# Nanobody design against a Parcubacteria guanylate kinase

The target is guanylate kinase from the unclassified Parcubacteria group.

Target sequence: MKHLIVIAGPTGCGESSVTRGILERLKNSERFITTTSRTPRGSEKNGVDYNFISQDDFKKKIAENYFLEYSYIKNRDDYYGTPKHQIDQKIKENKILIFNYDLVGAKAIKENYPGETLSIFIVPESLDQIRKQLLARNPKMPLEDLAKRLKNAEEELKDQTEYEHILVNKYQRLGETIKNCYQLIKQSLG

Starting nanobody, numbered sequentially like the target: QVQLQESGGGLVQAGGSLRLSCAASGNSFRLYTFGWYRQAPGKERELVASISRYGDTDYADSVKGRFTISRDNAKNTVYLQMNSLKPEDTAVYYCAAERVFLVRGVSPSDISYKYWGQGTQVTVSS

This is the structural model for those sequences.
């Protein structure tokens, strides 16, 4: 039974929207909440966007081997980490966890939970679809920013061969993509 | 874990060029962000250029327009092209690598690097 679901994809592909649709449909599911030592930004809330803890508490938890992997961002003096004990507890509670992680994070989950992880990569039909979706969210995006995001998306698409399943999110067909993703997850649950 | 080996250092006249190479051993080269650091005698080690796994680059002000970092995922190699070299560029140059985890959009200049090469000497004579 695969309790741990990684949903990834290039910038602008709709992975967060697919995750939201799955959470609305899949019983006993929740999005896994990453832990950080940075302070909340804007409207971010503890336990929703991140588990926000102090830097001192984060360092203490590192010493306790609390995280299966963590990163330190020195220019911001911020830590980010995946608390292993929280994953283990949710598995014991028969929860299904959804991770919106990149390939580095996906590999970390797979390495620590072999046989319990399902990985899904969301792809567009083309980079032009990514362009349209980015502009729909921010019609006034500077051309330089758009070009950089499209270059990043192109590089991120090279990661797709590392995932177990690839799902196409056709332009303006999010509902179909959510349905297909849900069916794939249900089949892996048995 | 990654192991790093620098090459391409040497003696060059001011105004000249050198290309440094950093060969990385092991699988998963694509997951790493790389940086080139340098350390001149009596000075602290400083980041001069960095490149993310997606190809985003950043440069110290002192080398902008003169140095270019690049990566070749097929050859597991990172390069530093150094043009218009000045005597103040004289240093031991180190390749560094780190696996950026969990955070999208982190600049490669913003991370702390865990893996280091042995260094290669660059000497620029006037």
């Amino acid at each position: 039974m695969k309790h741990l679901i990684v949903i990834a994809g290039p910038t602008g592909c709709g992975e967060s929207s697919v995750t939201r649709g799955i959470l609305e449909r899949l019983k006993n599911s929740e999005r896994f909440i990453t832990t950080t030592s940075r302070t909340p930004r804007g409207s971010e809330k503890n336990g929703v966007d991140y588990n926000f803890i102090s830097q001192d508490d984060f360092k203490k938890k590192i010493a306790e081997n609390y995280f299966l992997e963590y990163s330190y961002i020195k220019n911001r003096d911020d830590y980010y980490g995946t608390p292993k004990h929280q994953i283990d507890q949710k598995i014991k509670e028969n929860k299904i966890l959804i991770f919106n992680y990149d390939l580095v994070g996906a590999k970390a989950i797979k390495e620590n939970y072999p046989g319990e992880t399902l990985s899904i990569f969301i792809v567009p039909e083309s980079l032009d679809q990514i362009r349209k979706q980015l502009l729909a969210r921010n019609p006034k995006m500077p051309l330089e920013d758009l070009a950089k995001r499209l270059k990043n998306a192109e590089e991120e698409l090279k990661d797709q061969t590392e995932y177990e399943h690839i799902l196409v999110n056709k332009y303006q067909r999010l509902g179909e993509t959510i349905k297909n993703c849900y069916q794939l997850i249900k089949q892996s649950l048995g | 874990q990654v192991q790093l080996q620098e090459s391409g250092g040497g003696l060059v006249q001011a105004g000249g060029s050198l290309r440094l190479s950093c060969a990385a051993s092991g699988n998963s080269f694509r997951l790493y962000t790389f940086g080139w650091y340098r350390q001149a005698p009596g000075k602290e080690r400083e980041l001069v250029a960095s490149i993310s796994r997606y190809g985003d680059t950043d440069y110290a002000d002192s080398v902008k327009g003169r140095f270019t970092i690049s990566r070749d995922n097929a050859k597991n190699t990172v390069y530093l092209q150094m043009n218009s070299l000045k005597p103040e560029d004289t240093a031991v140059y180190y390749c560094a690598a780190e696996r950026v985890f969990l955070v999208r959009g982190v600049s490669p200049s913003d991370i702390s690097y865990k893996y280091w090469g042995q260094g290669t000497q660059v000497t620029v004579s006037s």

All structures and effects here come from comparing computed predictions, not from measurement.

Design 1. Binder Phe101 goes to Ile and Val103 to Leu, both in CDR3. Phe101 lies against target Glu69, Tyr70, Thr82, Val104, Gly105 and Ala108, and Val103 against target Tyr80. The modelled interaction gets weaker, so the starting nanobody remains the incumbent. No reliable pose emerges to explain why.

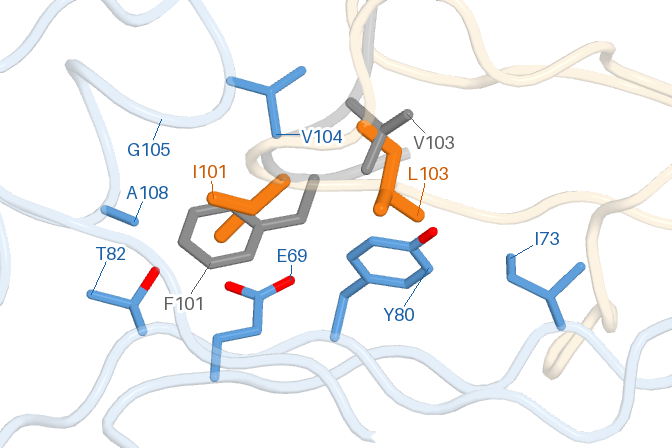
Phe101 to Ile and Val103 to Leu near target Glu69, Tyr80 and Val104, with old side chains gray, new ones orange and target residues blue. The close-ups each come from a single predicted structure, whose polar contacts are dashed; the text goes by what most predictions agree on, which may be fewer bonds.

Design 2. In CDR2, Arg53 goes to Ser and Tyr54 to Phe. Arg53 forms a salt bridge with target Asp159, while Tyr54 rests on target Glu155 and Glu156. The predicted loss is large, and the placement becomes uncertain. Removing a positive charge beside this acidic helix is a plausible cause.

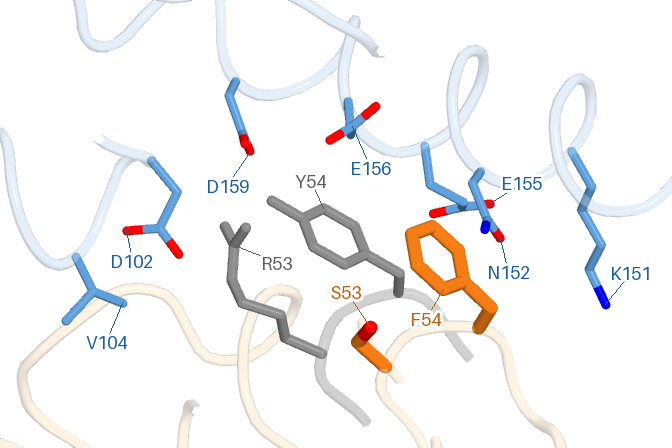
Arg53 to Ser and Tyr54 to Phe near target Glu155, Glu156 and Asp159.

Design 3. Leu31 goes to Met, Tyr54 to Trp, Gly55 to Ala and Phe101 to Tyr. Leu31, in CDR1, touches target Leu103 and Val104, while Gly55 has no stable partner. The design ranks worse. Met31 adds target Lys107, but Trp54 only grazes the acidic helix and Tyr101 loses target Thr82 and Ala108, suggesting that the larger rings fit poorly.

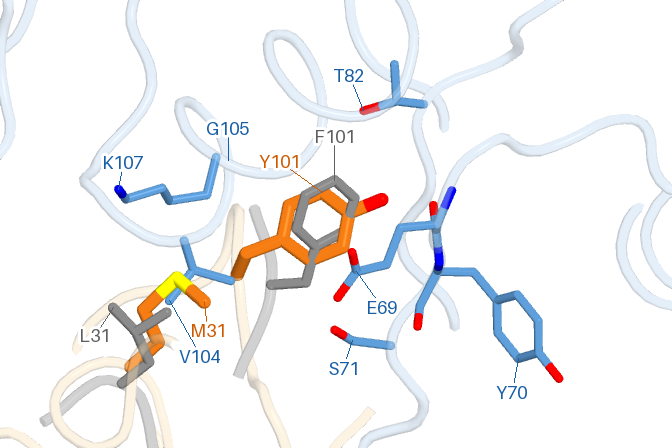
Leu31 to Met and Phe101 to Tyr near target Tyr70, Val104 and Lys107.

Design 4. Phe101, whose backbone hydrogen-bonds to target Ser71, goes to Ala, and Ser107, which has no regular contact, to Thr. The pair is predicted to boost binding and becomes the incumbent. Ala101 keeps Ser71 and target Val104, while Thr107 stays free. Binder Arg30 gains target Glu155 and Lys158, and binder Asp56 pairs with target Lys148. Shedding the ring may let the other loops settle closer.

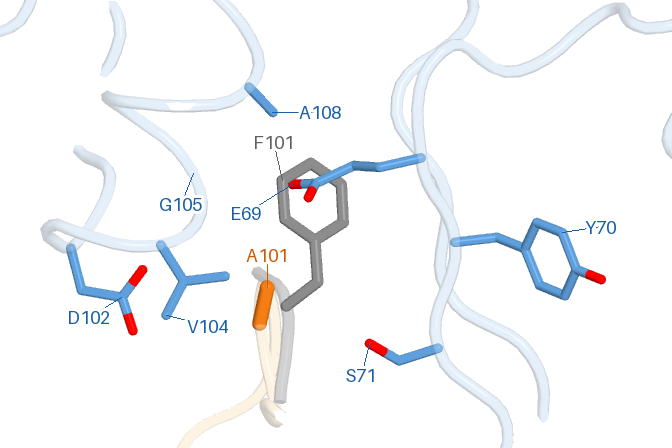
Phe101 to Ala near target Tyr70, Ser71 and Val104.

Design 5. Arg53 goes to Thr, Ala101 to Gly, Leu102 to Met and Ser112 to Gly. Leu102 nestles among target Thr34, Tyr80, Gly81 and Tyr101, and Ser112 meets target Tyr72. The result is a predicted loss. Met102 spreads further and Gly112 gains a backbone bond to Tyr72, but Thr53 loses target Asp159 and Gly101 hardly engages, which may outweigh those additions.

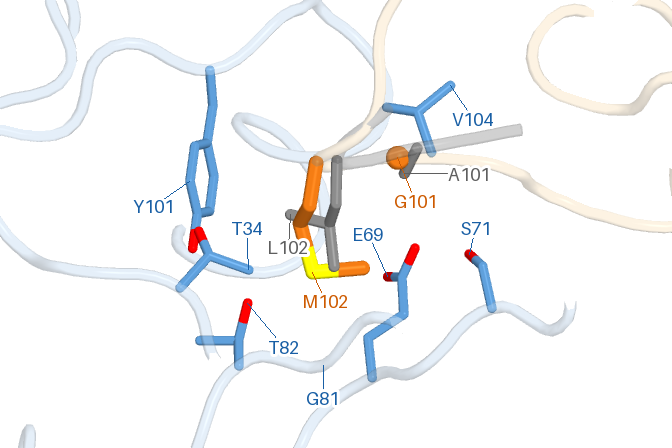
Leu102 to Met and Ala101 to Gly near target Thr34, Ser71 and Tyr101.

Design 6. Arg30 goes to Gln and Ser109 to Phe. Arg30 bridges to target Glu155 and Asp159, and the Ser109 backbone bonds to target Asn75. The modelled interaction gets much weaker. Gln30 merely brushes target Glu162, and Phe109 loses the Asn75 bond. A neutral amide probably cannot replace arginine among these carboxylates, though either mutation could be responsible.

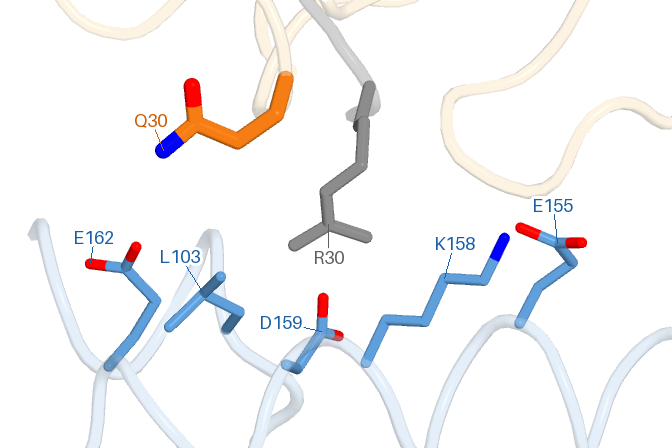
Arg30 to Gln near target Glu155, Asp159 and Glu162.

Design 7. Asp56, the partner of target Lys148, goes to Ser, and Val103, on target Tyr80, to Ile. This is predicted to diminish binding. Ile103 adds target Ile73, but Ser56 holds nothing and binder Arg30 lets go of target Glu155. Serine may be too short to reach the helix.

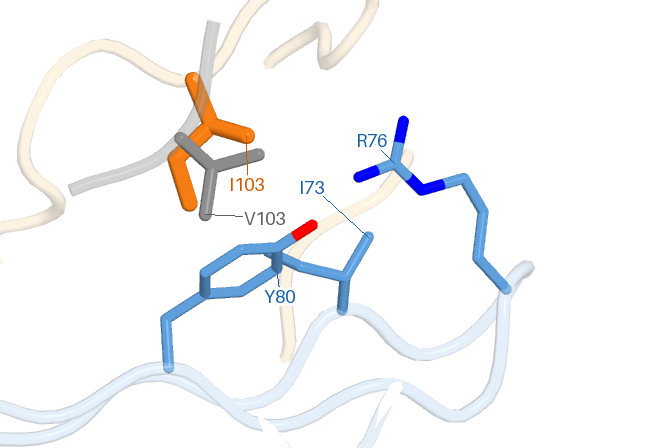
Val103 to Ile near target Ile73 and Tyr80.

Design 8. Tyr54 goes to Leu and Ser112 to Ala. Tyr54 covers target Asn152, Glu155 and Glu156, hydrogen-bonding to the last, and Ser112 touches target Tyr72. A predicted gain makes this the incumbent. Leu54 covers the same residues, Ala112 adds a backbone bond to Tyr72, and binder Asp56 switches from target Lys148 to Asn152. Position 54 seems to need packing more than a hydroxyl.

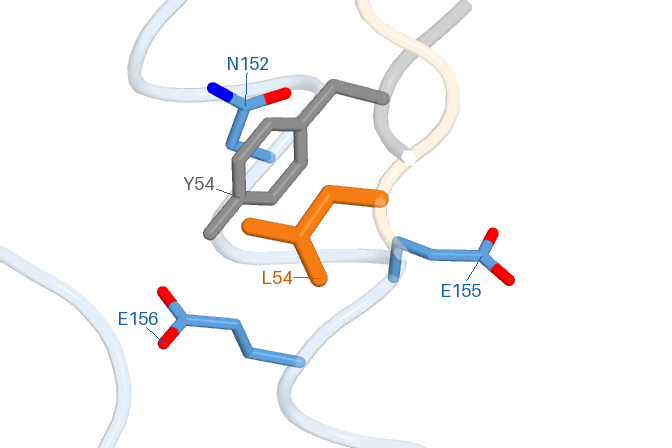
Tyr54 to Leu near target Asn152, Glu155 and Glu156.

Design 9. Arg53 goes to Ile, Asp56 to Glu, Val100 to Leu and Val103 to Phe. The old residues respectively hold target Asp159, bond to Asn152, skim Ser71, Asp102 and Val104, and rest on Tyr80. The design ranks far worse and has no dependable pose. Lost charge and added bulk are both candidate causes.

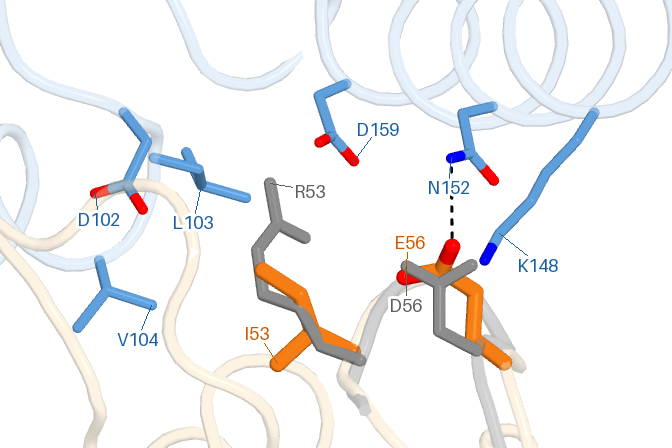
Arg53 to Ile and Asp56 to Glu near target Asn152 and Asp159.

Design 10. In CDR3, Arg99 goes to Phe and Arg104 to Lys. They form salt bridges with target Glu111 and Glu156, respectively. A large predicted loss follows, leaving the pose unresolved. Phenylalanine cannot pair with a carboxylate, and lysine offers fewer hydrogen bonds than arginine, so both may contribute.

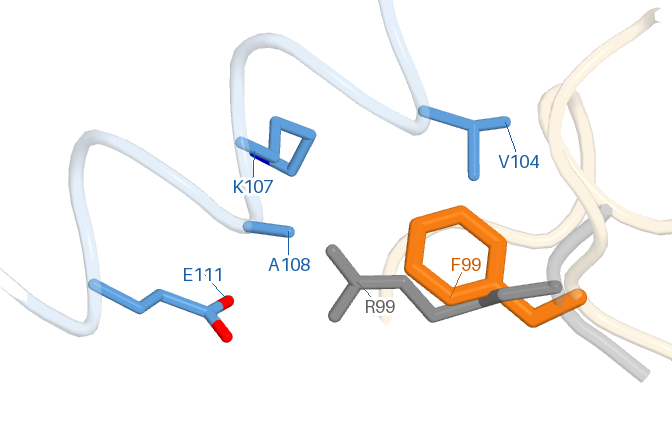
Arg99 to Phe near target Val104, Lys107 and Glu111.

Design 11. Leu31, now on target Leu103, Val104 and Lys107, goes to Tyr, and Ala112, beside target Tyr72, to Gln. The modelled interaction gets weaker. Gln112 preserves the Tyr72 contacts, whereas Tyr31 loses Val104, hinting that this small hydrophobic patch prefers an aliphatic side chain.

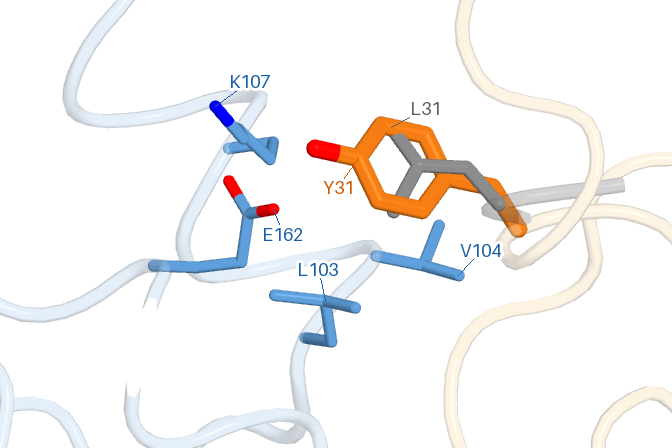
Leu31 to Tyr near target Leu103, Val104 and Lys107.

Design 12. Leu31, on that same patch, goes to Ile, and Asp56, bonded to target Asn152, to Asn. The design ranks better and takes over as incumbent. Both new residues keep their partners. Binder Arg99 gains target Glu69 and Val104, while binder Ala112 loses its backbone bond. Dropping a negative charge near the acidic helix may help.

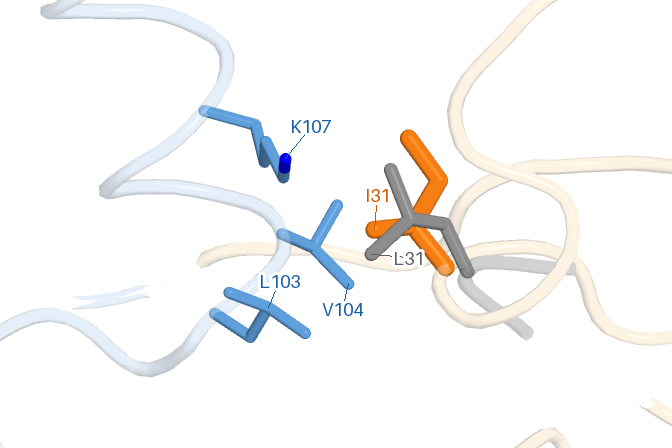
Leu31 to Ile near target Leu103, Val104 and Lys107.

Design 13. Leu54 goes to Ile, Asn56 to Gln, Val106 to Gly and Ile111 to Val. The first two meet the helix around target Asn152, Val106 leans on target Ile73, and Ile111 skims target Tyr72 through Lys74. These mutations are predicted to diminish binding sharply. No trustworthy pose remains, though glycine could cost both packing and loop rigidity.

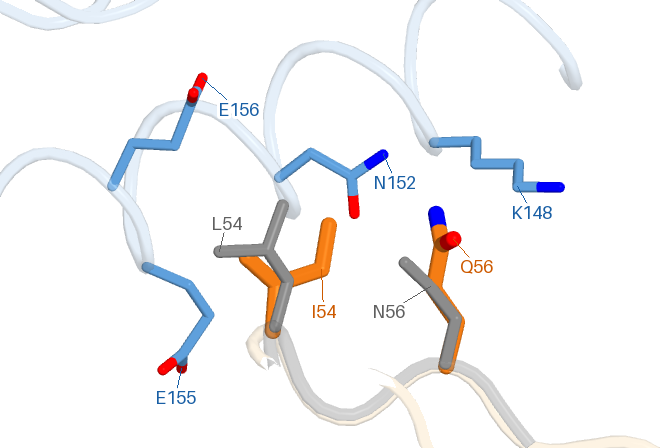
Leu54 to Ile and Asn56 to Gln, laid onto the earlier pose, near target Asn152, Glu155 and Glu156.

Design 14. Arg53, now bridging target Asp102 and Asp159, goes to Pro, and Val103, on target Ile73 and Tyr80, to Gln. The predicted loss is large, with no convincing placement. Proline removes the charge and may distort CDR2, while glutamine likely suits the nonpolar surface poorly.

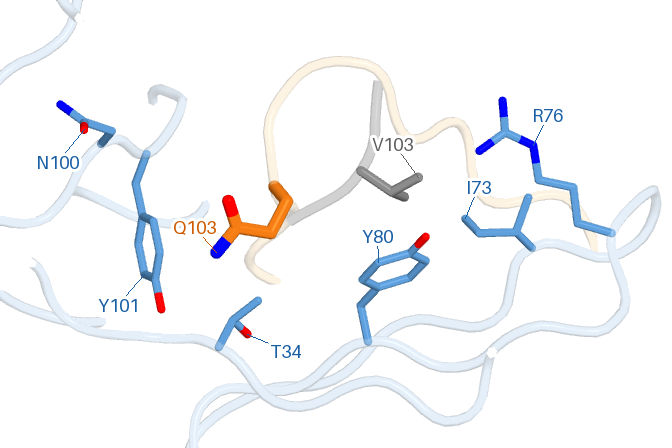
Val103 to Gln near target Ile73 and Tyr80.

Design 15. Ser28, which grazes target Lys107 and Glu111, goes to Gly, and Leu54, on target Asn152, Glu155 and Glu156, returns to Tyr. The design ranks far worse. Gly28 makes no lasting contact, and Tyr54 regains its Glu156 hydrogen bond but loses Asn152. Binder Arg53 also loses target Asp102, so the ring may disturb its neighbour.

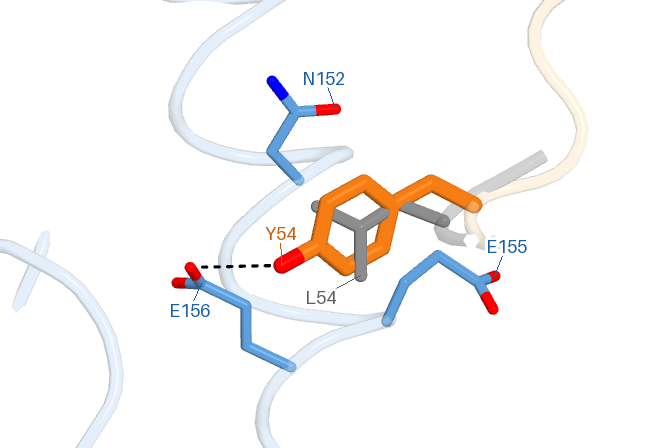
Leu54 to Tyr near target Asn152, Glu155 and Glu156.

Design 16. Ser28 goes to Asn, Leu102 to Arg, Val103 to Ile and Arg104 to Pro. Ser28 skims target Lys107, Leu102 and Val103 both touch target Tyr80, and Arg104 holds target Thr11 and Glu156. The modelled interaction gets stronger, giving a new incumbent. Asn28 hydrogen-bonds to Lys107, Ile103 stays on Tyr80, and Pro104 makes little contact. Arg102 leaves the leucine's pocket to meet target Asp102 and take over the Glu156 salt bridge. Binder Arg53 also gains Glu156, and binder Asp110 pairs with target Arg76. Relocating the arginine may match the acidic cluster better, but no mutation is tested alone.

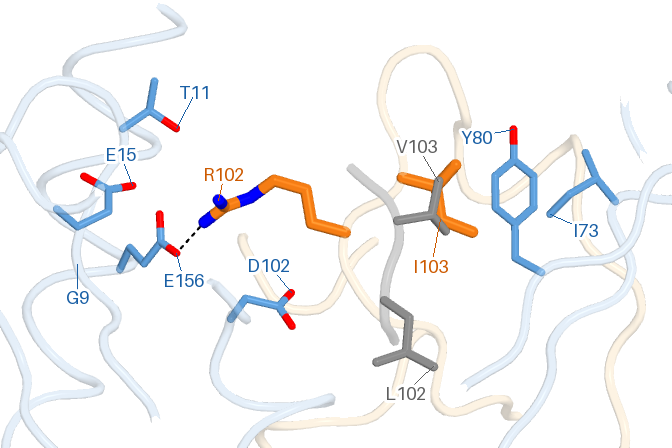
Leu102 to Arg and Val103 to Ile, with the old binder laid onto the new pose, near target Tyr80, Asp102 and Glu156.

Design 17. Arg53 goes to Ala and Arg102 to Glu. Both arginines engage target Asp102 and Glu156, and Arg53 also reaches target Asp159. The outcome is a predicted loss. Ala53 loses its partners, and Glu102 keeps only a backbone bond to Asp102. Lost salt bridges and charge repulsion probably both count.

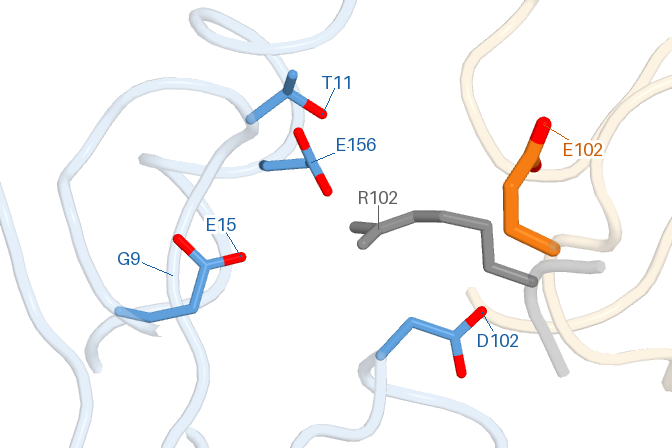
Arg102 to Glu near target Asp102 and Glu156.

Design 16 is the best overall and also carries the mutations of designs 4, 8 and 12. It ranks far better than the start, with a confidently predicted interface.

Final sequence: QVQLQESGGGLVQAGGSLRLSCAASGNNFRIYTFGWYRQAPGKERELVASISRLGNTDYADSVKGRFTISRDNAKNTVYLQMNSLKPEDTAVYYCAAERVARIPGVTPSDIAYKYWGQGTQVTVSS

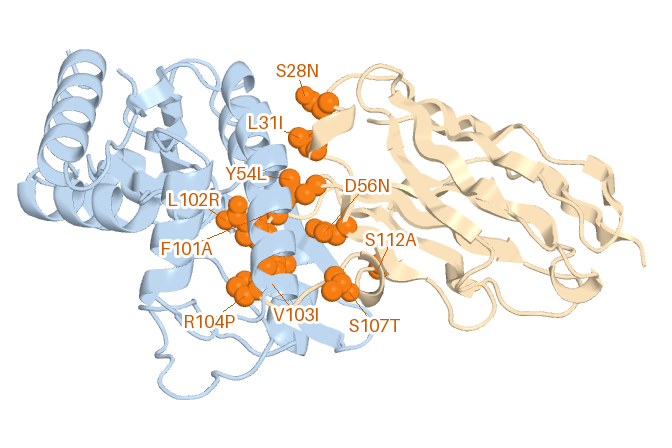
The whole final complex, with the target pale blue, the binder pale orange and side chains that differ from the start as orange spheres.

The predictions favor positive charge facing this target's acidic residues: binder Arg53 and Arg102 at the cluster of Asp102, Glu156 and Asp159, Arg30 at Asp159, and Arg99 at Glu111. They favor aliphatic packing, with Ile31 on target Leu103 and Val104, Leu54 along the acidic helix, a small Ala101 on Val104, and Ile103 and Val106 on Tyr80 and Ile73. Binder Asn28 and Asn56 supply hydrogen bonds to target Lys107 and Asn152, while Asp110, Ala112 and Lys114 hold the target stretch from Tyr70 to Arg76, partly through backbone bonds.

The predictions disfavor replacing the arginines at binder positions 30, 53 and 99, putting an acid at 102, and placing aromatic rings at 31, 54 or 101. Because mutations always come in groups, each preference is an inference, best supported at Arg53, where every design that replaces it ranks worse.